Target, a (2Fe-2S) ferredoxin domain-containing protein from Proteocatella: MVEVVICVGSSCHMKGSYRVVQTFKEMAQEHGVSDKINIKASFCMKNCVNGISTSVDGQLISGVNISNAPDRFLEFILPKAVSDNS

Starting binder, an antibody Fv: VH: QVQLVQSGAEVKKPGASVKVSCKASGYDFLYHPMHWVRQAPGQRLEWMGWIISILDQTKYSQKFQGRVTITRDTSASTAYMELSSLRSEDTAVYYCAGPDDDENKGIGMAYWGQGTLVTVSS VL: DIQMTQSPSTLSASVGDRVTITCRASQSIDDDLAWYQQKPGKAPKLLIYDASSLQSGVPSRFSGSGSGTEFTLTISSLQPDDFATYYCQQDLEEPLTFGQGTKVEIK

In silico complex, binder last:
């Protein structure tokens, strides 16, 4: 199970964090990995300077925003989701 | 137009449980948190927790951890707050509240239910 | 938990007065502060979000300022509709916490 945590605090909300949540949920469904990914929200993740604070299995990933969320999913989330039971 | 409509007032005995409902209409119930906030007579507002419906994720104030359960029925756009092991100090007005769903607004609680008075007395 | 402390607890004023209410946070909350108005028997009404942004439908006589640990709500010319209790609230982190309130009364 890949754990994805997305900041929904005020700064990240203004940057479109719920749009990123929606994109990740939709892409997990499109790629057939919804049951491999657990998406959670958090208010204070600290480090909102470089986009929407997002972590994958406890590691912060850089520069997430509305426009690049699909690429960040493909780069950091999908590979872990497809390899989870190996 | 956004409406948050809560269930009616309740009178309970100590040790009982209460479940308050909050039905949202005209509001993005799925992706935005729904908060529960209470106010005892003459006291400040007190945050109890929130739920984000699409994630089925809750967060509770530590004060209420173990006694509060927040749930939802996504198809009915309704959130629920259940408080167990009631005491006289739980007598309060209980509100549901949520942020403006406009992405250019902050997360301040822009929409509030009308409140539900829960009275706990023997 | 982040404590929110308001001053004064009660304020007596006349219509037309400039009213200032202060809110202090026990640690920096940047600009993650909201102000609410509440009248007896009614739900709170959001006035200000993000310390200084005016909520839609709120009269322009309300303004907010501050960042970090000290914040103010100002009513530039008090109107009869403004006699109420005002609360600040931080939304930086859980648990979300409110100030104890400031009651604005007719002098």
């Amino acid at each position: 199970m890949v754990e994805v945590v997305i900041c929904v605090g005020s700064s990240c909300h203004m940057k479109g964090s719920y749009r990123v949540v929606q994109t990740f949920k939709e892409m997990a469904q499109e790629h057939g990995v919804s049951d491999k990914i657990n998406i959670k929200a958090s208010f204070c993740m600290k480090n909102c300077v470089n986009g929407i604070s997002t972590s994958v299995d406890g590691q912060l990933i850089s520069g997430v925003n509305i426009s690049n969320a699909p690429d960040r999913f493909l780069e950091f989330i999908l590979p872990k989701a497809v390899s989870d039971n190996s | 137009q956004v409406q948050l409509v809560q269930s009616g007032a309740e009178v309970k005995k100590p040790g009982a449980s209460v479940k308050v409902s909050c039905k949202a209409s005209g509001y993005d119930f799925l992706y935005h948190p729904m908060h529960w906030v209470r106010q005892a007579p003459g006291q400040r507002l007190e945050w109890m927790g929130w739920i984000i419906s699409i994630l089925d994720q809750t967060k509770y104030s530590q004060k209420f951890q173990g006694r509060v359960t927040i749930t939802r029925d996504t198809s009915a756009s309704t959130a629920y707050m259940e408080l167990s092991s009631l005491r006289s100090e739980d007598t309060a007005v209980y509100y549901c509240a949520g942020p403006d769903d406009d992405e250019n607004k902050g997360i301040g609680m822009a929409y509030w239910g009308q409140g539900t008075l829960v009275t706990v007395s023997s | 938990d982040i404590q929110m402390t308001q001053s004064p607890s009660t304020l007596s004023a006349s219509v037309g007065d400039r009213v200032t209410i202060t809110c202090r946070a026990s640690q920096s909350i940047d600009d993650d502060l909201a102000w609410y108005q509440q009248k007896p028997g009614k739900a709170p009404k959001l006035l200000i979000y993000d310390a200084s942004s005016l909520q839609s439908g709120v009269p322009s006589r309300f303004s907010g300022s501050g960042s970090g640990t000290e914040f103010t709500l100002t009513i530039s010319s008090l109107q009869p509709d403004d006699f109420a209790t005002y609360y600040c609230q931080q939304d930086l982190e859980e648990p979300l916490t409110f100030g104890q309130g400031t009651k604005v009364e007719i002098k």

The site spans helical target residues (Ser10, His13, Met14, Tyr18, Arg19, Val21, Gln22, Lys25, Glu26), strand residues Ile39 to Ala41, and loop residues including Phe43 and Cys44. Binder residues are labelled heavy or light, and numbering runs sequentially along each chain.

All structures and binding changes here are computed, with none measured in the lab. Each variant is compared with the parent sequence, the best design so far, and its substitutions carry forward only where stated.

## Variant 1

Heavy p.Tyr31Arg + p.Gly106Ile + p.Ile107Leu replaces a tyrosine against target Val21 and Gln22, a glycine grazing His13 and Met14, and an isoleucine against Gly9, Ser10, His13 and Phe43. Does the binder become less sticky?

Prediction: Yes, less sticky. No reliable pose emerges, so the cause is unresolved.

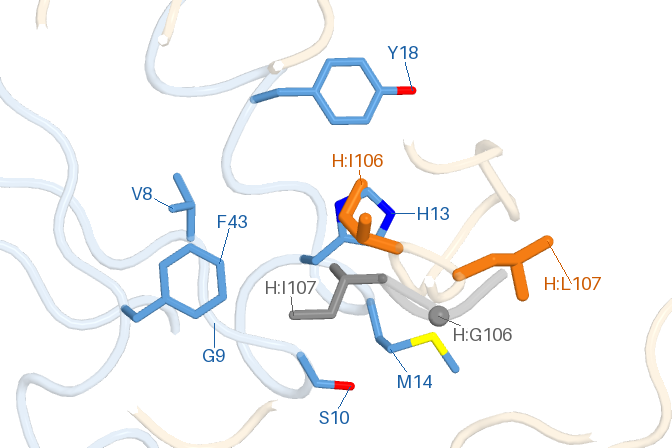
Heavy p.Ile107Leu + p.Gly106Ile on the parent's pose near target Ser10, His13 and Phe43, with old side chains gray, new ones orange and target residues blue. In every panel, a dashed line is a polar contact in that particular model; the description keeps to bonds found in a majority of the models.

## Variant 2

Light p.Asp91Glu lengthens a CDR-L3 acid that skims target Ser10 and Phe43. Which direction would binding move?

Prediction: Probably nowhere. Glutamate keeps the charge and remains just as peripheral.

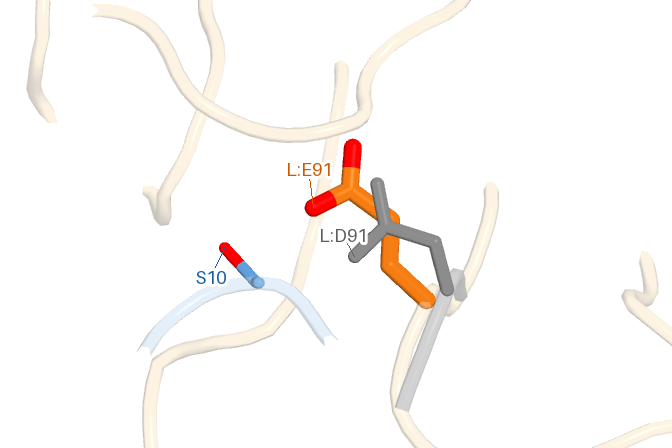
Light p.Asp91Glu beside target Ser10.

## Variant 3

Heavy p.Ile52Leu + p.Leu55Phe + p.Glu103Gln alters an isoleucine grazing target Ala41, a leucine against Ile39 and Lys40, and a glutamate salt-bridged to Arg19. Is this an improvement or a liability?

Prediction: A liability. The model finds no dependable pose. Glutamine cannot form a salt bridge and phenylalanine adds bulk, but neither effect is isolated.

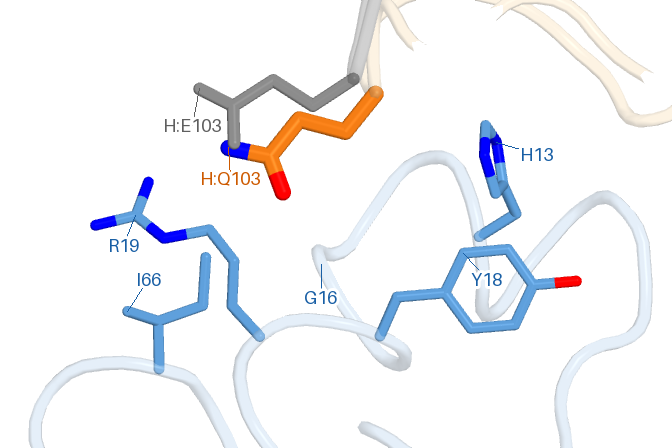
Heavy p.Glu103Gln near target His13 and Arg19.

## Variant 4

Heavy p.Asp102Tyr puts a ring where a CDR-H3 aspartate brushes target His13. Does the binder lose stickiness?

Prediction: No, it is about equally sticky. The tyrosine reaches target Ile66, and light Asp91 and Glu93 gain contacts. However, heavy Lys105 loses its backbone hydrogen bond to target His13, and heavy Ile107 leaves target Gly9 and Phe43. Gains and losses may cancel.

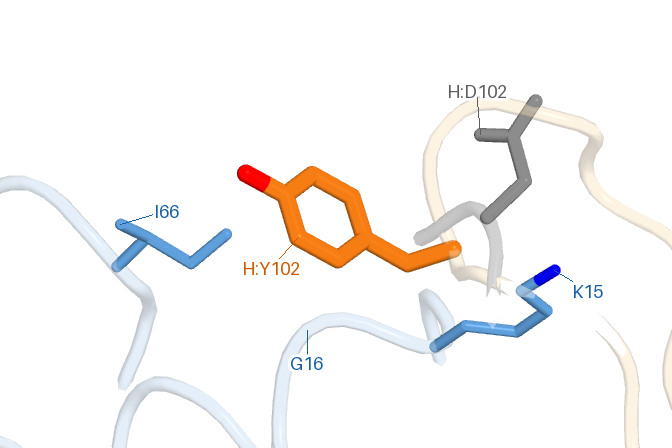
Heavy p.Asp102Tyr near target Lys15, Gly16 and Ile66, with the parent laid onto the new pose.

## Variant 5

Heavy p.Ile107Tyr enlarges the residue resting on target Gly9, Ser10, His13 and Phe43. If the parent sequence acquires it, where does binding go?

Prediction: It stays roughly flat. Tyrosine keeps these contacts except Gly9, while heavy Asp100 replaces heavy Lys105 in making a backbone hydrogen bond to target His13. The loop apparently accommodates the ring without benefiting.

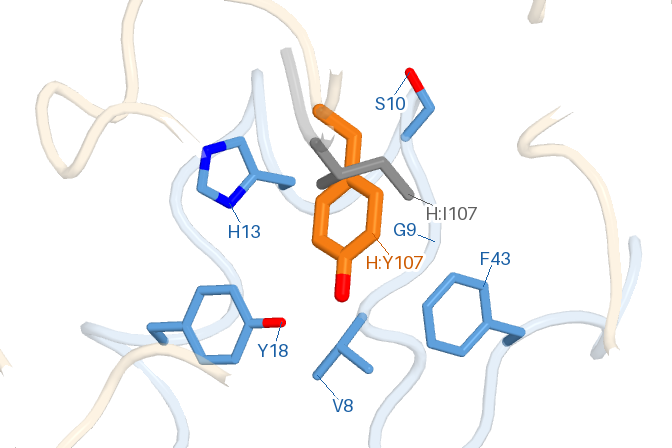
Heavy p.Ile107Tyr among target Ser10, His13 and Phe43.

## Variant 6

Heavy p.Leu55Tyr changes the CDR-H2 leucine lying against target Ile39 and Lys40. Does it help or hinder binding?

Prediction: It hinders. No convincing pose is found. A long, rigid ring may fit this strand less well than a branched aliphatic side chain.

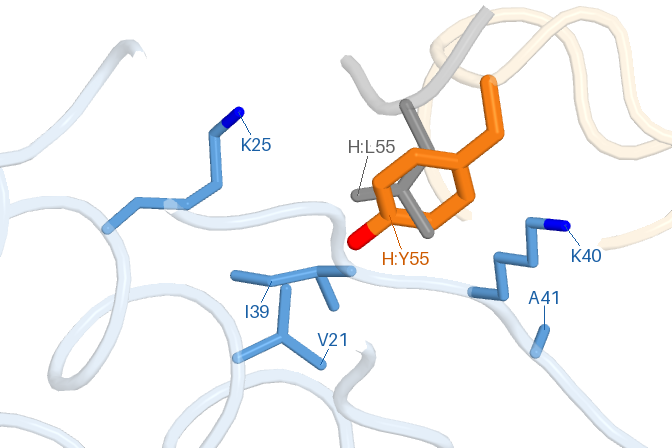
Heavy p.Leu55Tyr near target Val21, Lys25, Ile39 and Lys40.

## Variant 7

Light p.Asp91His removes the acid at the fringe of target Ser10 and Phe43. Is the binder less sticky?

Prediction: No, about equally sticky. Histidine hydrogen-bonds to target Ser10, but an exposed bond may gain little over bonding with water.

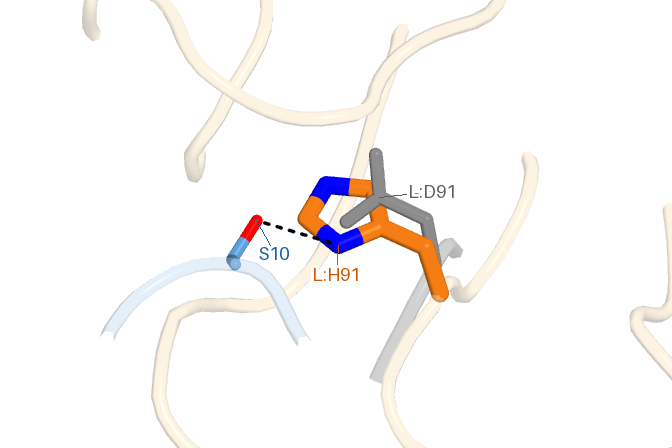
Light p.Asp91His beside target Ser10.

## Variant 8

Heavy p.Pro33Leu + p.Glu103Asp + p.Ile107Ser replaces a proline with no steady contact, the glutamate paired with target Arg19, and the isoleucine against Gly9, Ser10, His13 and Phe43. Which way would binding move?

Prediction: Upward, most likely, and this becomes the parent sequence. Heavy Leu33 meets target Tyr18 and Phe43, heavy Asp103 keeps the salt bridge, and heavy Ser107 hydrogen-bonds to the backbone of target Ser10. In CDR-H2, heavy Trp50, Ile52 and Leu55 gain packing on target Ala41, Tyr18 and Val21, respectively. More nonpolar burial plausibly helps, though no single substitution can claim the credit.

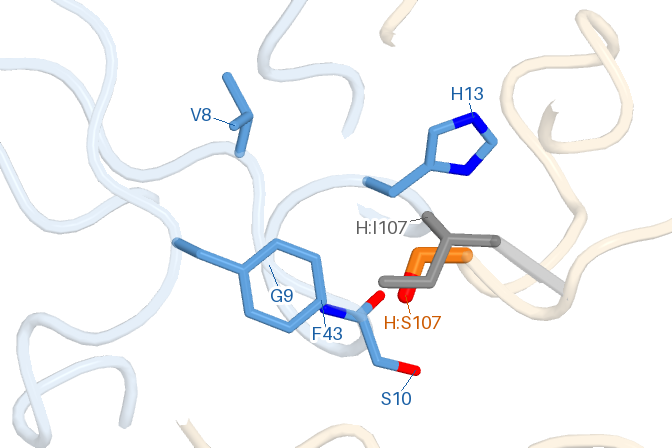
Heavy p.Ile107Ser near target Ser10, His13 and Phe43.

## Variant 9

Heavy p.Leu33Ala + p.Asp103Gly + p.Asn104Arg changes the leucine against target Tyr18 and Phe43, the aspartate paired with Arg19, and an asparagine skimming Met14. Is this an asset or a liability?

Prediction: A large liability. Heavy Ala33 scarcely reaches target Tyr18, heavy Gly103 has no salt bridge, and heavy Arg104 only skims target Met14. Losing packing and a charge pair together could explain the drop.

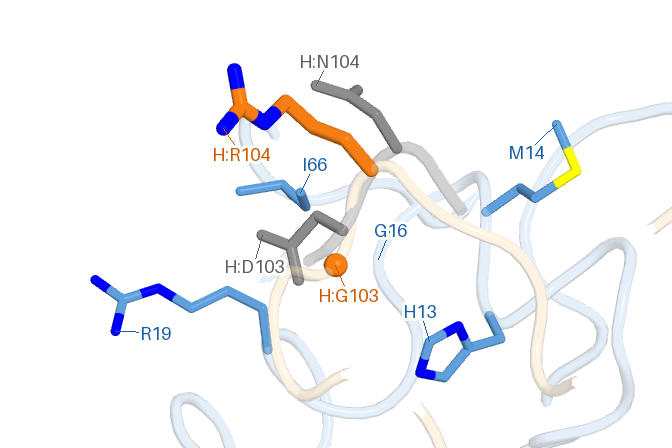
Heavy p.Asp103Gly + p.Asn104Arg near target His13, Met14 and Arg19.

## Variant 10

Heavy p.Tyr31Phe + p.Leu55Asn + p.Ser107Gly alters the tyrosine on target Gln22, the leucine on Val21, Ile39 and Lys40, and the serine touching Ser10 and His13. Does stickiness fall?

Prediction: Yes, sharply. Heavy Phe31 has no steady contact, heavy Asn55 trades packing for a hydrogen bond to the target Ile39 backbone, and heavy Gly107 only brushes target Ser10. Heavy Leu33 also leaves target Tyr18. These combined losses probably outweigh the new bond.

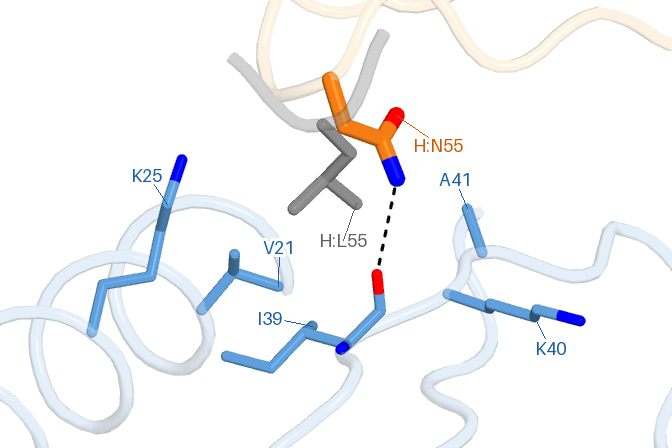
Heavy p.Leu55Asn near target Val21, Ile39 and Lys40.

## Variant 11

Heavy p.Leu55Tyr returns in the current parent sequence, where the leucine touches target Val21, Ile39 and Lys40. Which direction would binding take here?

Prediction: Far downward, most likely. Tyrosine keeps target Val21 and Ile39 but not Lys40, and heavy Leu33 loses target Tyr18. The ring may shift the binder enough to spoil packing elsewhere.

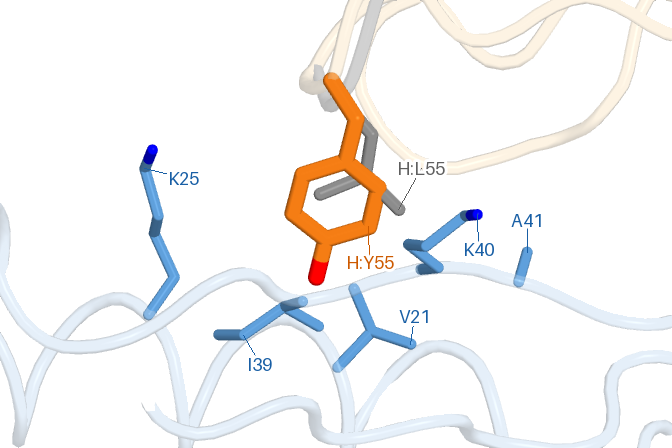
Heavy p.Leu55Tyr beside target Val21, Ile39 and Lys40.

## Variant 12

Heavy p.His32Tyr + p.Lys105Ser + p.Gly108Ala + p.Met109Leu replaces a histidine against target Tyr18, a lysine whose backbone bonds to His13, and two residues without steady contacts. Does this improve binding or impair it?

Prediction: It improves binding, giving a new parent sequence. Heavy Tyr32 lies against target His13, Tyr18 and Arg19, and hydrogen-bonds to Arg19. That arginine also gains a salt bridge from heavy Asp28 and a backbone hydrogen bond from heavy Asp101, while heavy Asp103 now bonds to target His13. Heavy Ser107 loses its bond to the target Ser10 backbone.

The other three new residues touch little or nothing. Tyrosine's broad ring and hydroxyl seem suited to this aromatic and polar patch, but changes in CDR-H3 shape could also contribute.

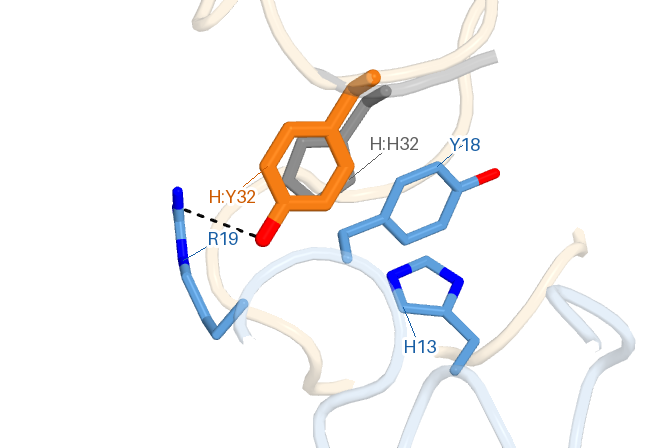
Heavy p.His32Tyr among target His13, Tyr18 and Arg19.

## Variant 13

Heavy p.Asn104Arg, alone this time, adds positive charge where asparagine grazes target Met14. Does the binder become less sticky?

Prediction: No, stickier, and the arginine carries forward. It too only grazes target Met14, so contacts do not explain the gain. The drop in variant 9 therefore more likely came from the accompanying substitutions.

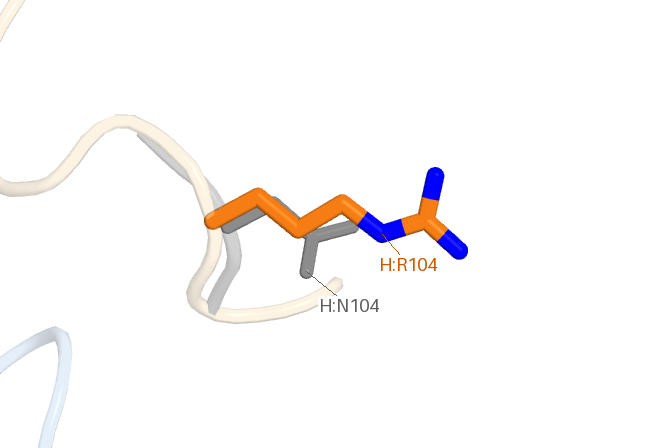
Heavy p.Asn104Arg, with no target residue close enough to draw.

## Variant 14

Heavy p.Leu33Trp + p.Ile52Arg + p.Arg104Val changes the leucine on target Tyr18 and Phe43, the isoleucine on Tyr18, and the arginine near Met14. Where would binding head?

Prediction: Steeply downward, with no trustworthy pose. Bulk and charge may disrupt the nonpolar packing around target Tyr18, and the previously favorable arginine is gone too.

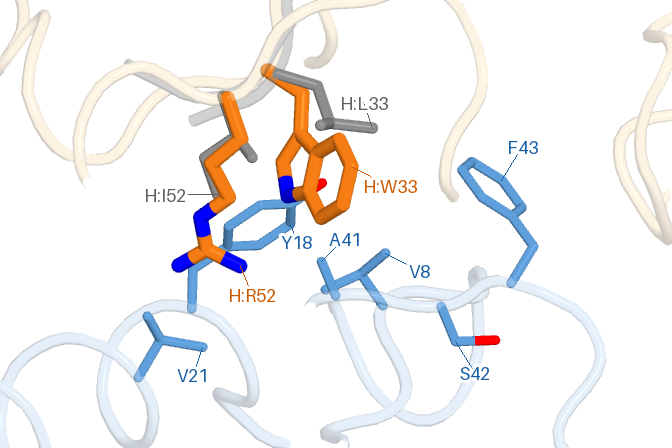
Heavy p.Leu33Trp + p.Ile52Arg on the parent's pose near target Tyr18 and Phe43.

## Variant 15

Heavy p.Asp103Glu adds one methylene to the acid that rests on and hydrogen-bonds to target His13. Is it a benefit or a liability?

Prediction: A large liability. Glutamate leaves target His13 and forms a salt bridge with Arg19. In this parent sequence Arg19 already has partners, so the shorter acid's hold on His13 is probably worth more.

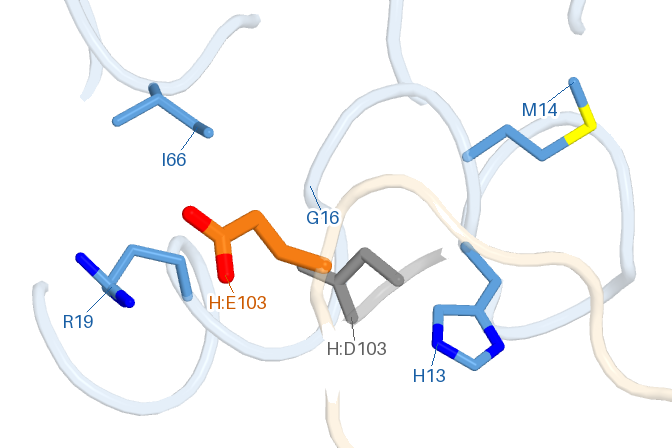
Heavy p.Asp103Glu near target His13 and Arg19.

## Variant 16

Heavy p.Leu33Pro + p.Asp101Thr + p.Asp103Glu + p.Ala108Gly alters the leucine on target Tyr18 and Phe43, the aspartates bonded to Arg19 and His13, and an alanine skimming Ser10. Is the binder less sticky?

Prediction: Yes, much less. Heavy Pro33 keeps only target Tyr18, and heavy Thr101 and Gly108 lack steady contacts. Heavy Glu103 again swaps target His13 for Arg19, also touching Gly16 and Ile66. Heavy Tyr32 loses target His13 as well, and new contacts with Met14 apparently cannot compensate.

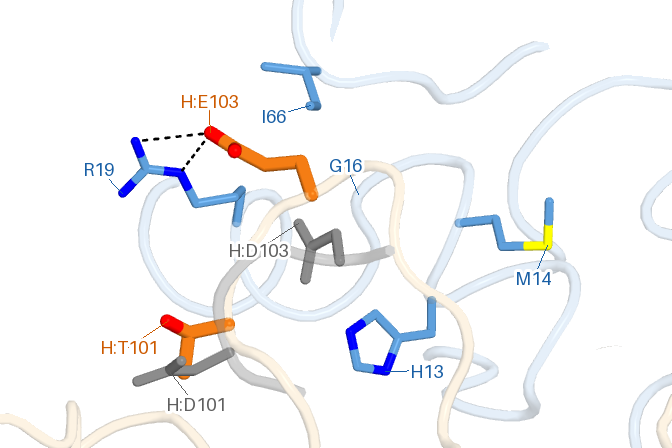
Heavy p.Asp103Glu + p.Asp101Thr near target His13, Gly16 and Arg19.

## Variant 17

Heavy p.Tyr32Leu + p.Leu55Phe comes with light p.Leu92Phe + p.Glu94Asp. Heavy Tyr32 touches target His13, Tyr18 and Arg19, and heavy Leu55 touches target Val21, Lys25, Ile39 and Lys40. Light Leu92 skims target Phe43 and Cys44, while light Glu94 rests on Phe43. Which way would binding go?

Prediction: Far downward, most likely. No pose is reliable. Losing the tyrosine and putting another ring at heavy 55 are both plausible causes.

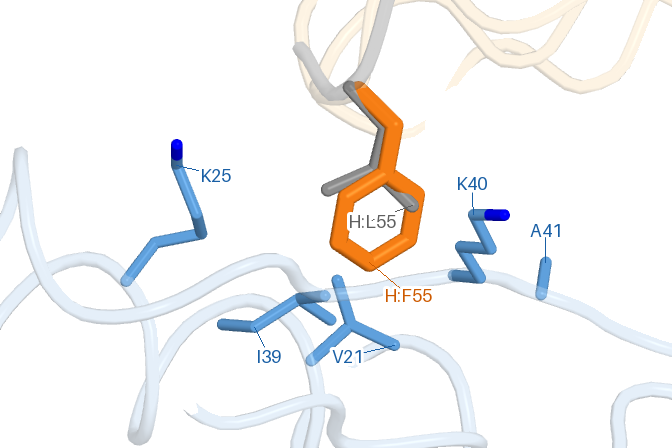
Heavy p.Leu55Phe on the parent's pose near target Val21, Lys25, Ile39 and Lys40.

## Variant 18

Heavy p.Ser107Gly removes a side chain that hydrogen-bonds to target Ser10 and lies against Ser10 and Phe43. Does it help or harm binding?

Prediction: It harms binding greatly. The backbone hydrogen bond to target Ser10 survives, but the side-chain contacts vanish, and heavy Tyr32 loses packing on target Arg19. Heavy Asp103 gains a salt bridge to that arginine, evidently to little effect. Glycine may both leave a gap and loosen the loop.

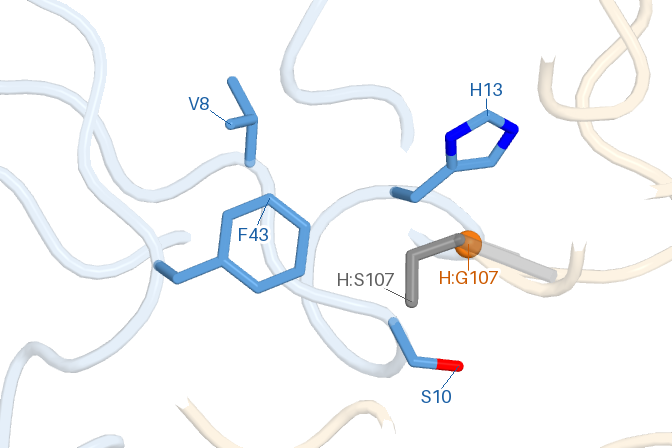
Heavy p.Ser107Gly near target Ser10, His13 and Phe43.

## What the target wants

The best design is variant 13, which has a confidently modelled interface and is predicted to bind far better than the start. It carries heavy p.His32Tyr + p.Pro33Leu + p.Glu103Asp + p.Asn104Arg + p.Lys105Ser + p.Ile107Ser + p.Gly108Ala + p.Met109Leu, with the light chain unchanged.

Final sequence: VH: QVQLVQSGAEVKKPGASVKVSCKASGYDFLYYLMHWVRQAPGQRLEWMGWIISILDQTKYSQKFQGRVTITRDTSASTAYMELSSLRSEDTAVYYCAGPDDDDRSGSALAYWGQGTLVTVSS VL: DIQMTQSPSTLSASVGDRVTITCRASQSIDDDLAWYQQKPGKAPKLLIYDASSLQSGVPSRFSGSGSGTEFTLTISSLQPDDFATYYCQQDLEEPLTFGQGTKVEIK

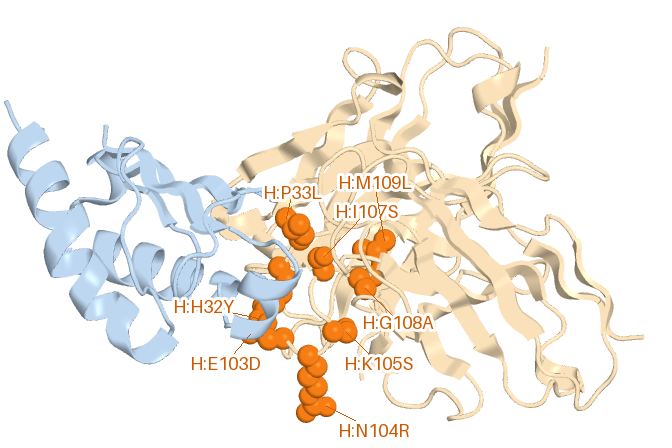
The whole final complex, with the target pale blue, the binder pale orange and side chains that differ from the start as orange spheres.

The predictions favor aliphatic packing on the target's nonpolar surface: heavy Leu33 against target Tyr18 and Phe43, heavy Ile52 against Tyr18, and heavy Leu55 against Val21, Lys25, Ile39 and Lys40. Heavy Trp50 and Gln57 also hold target Phe43 and Ala41, though neither is varied here.

Around target His13 and Arg19, the predictions favor a hydrogen-bonding ring at heavy 32 and a short acid at heavy 103, supported by heavy Asp28 and the CDR-H3 backbone. At target Ser10, they favor a small hydroxyl side chain at heavy 107. Arginine is preferred at heavy 104 for reasons the contacts leave open, while light 91 seems indifferent to the residues tried.

The clearest things to avoid are tyrosine at heavy 55 and, in the final setting, glutamate at heavy 103 or glycine at heavy 107. Replacing heavy Leu33 also looks risky, though it is never changed alone. A new salt bridge or hydrogen bond is no assurance of better predicted binding when established contacts are lost with it.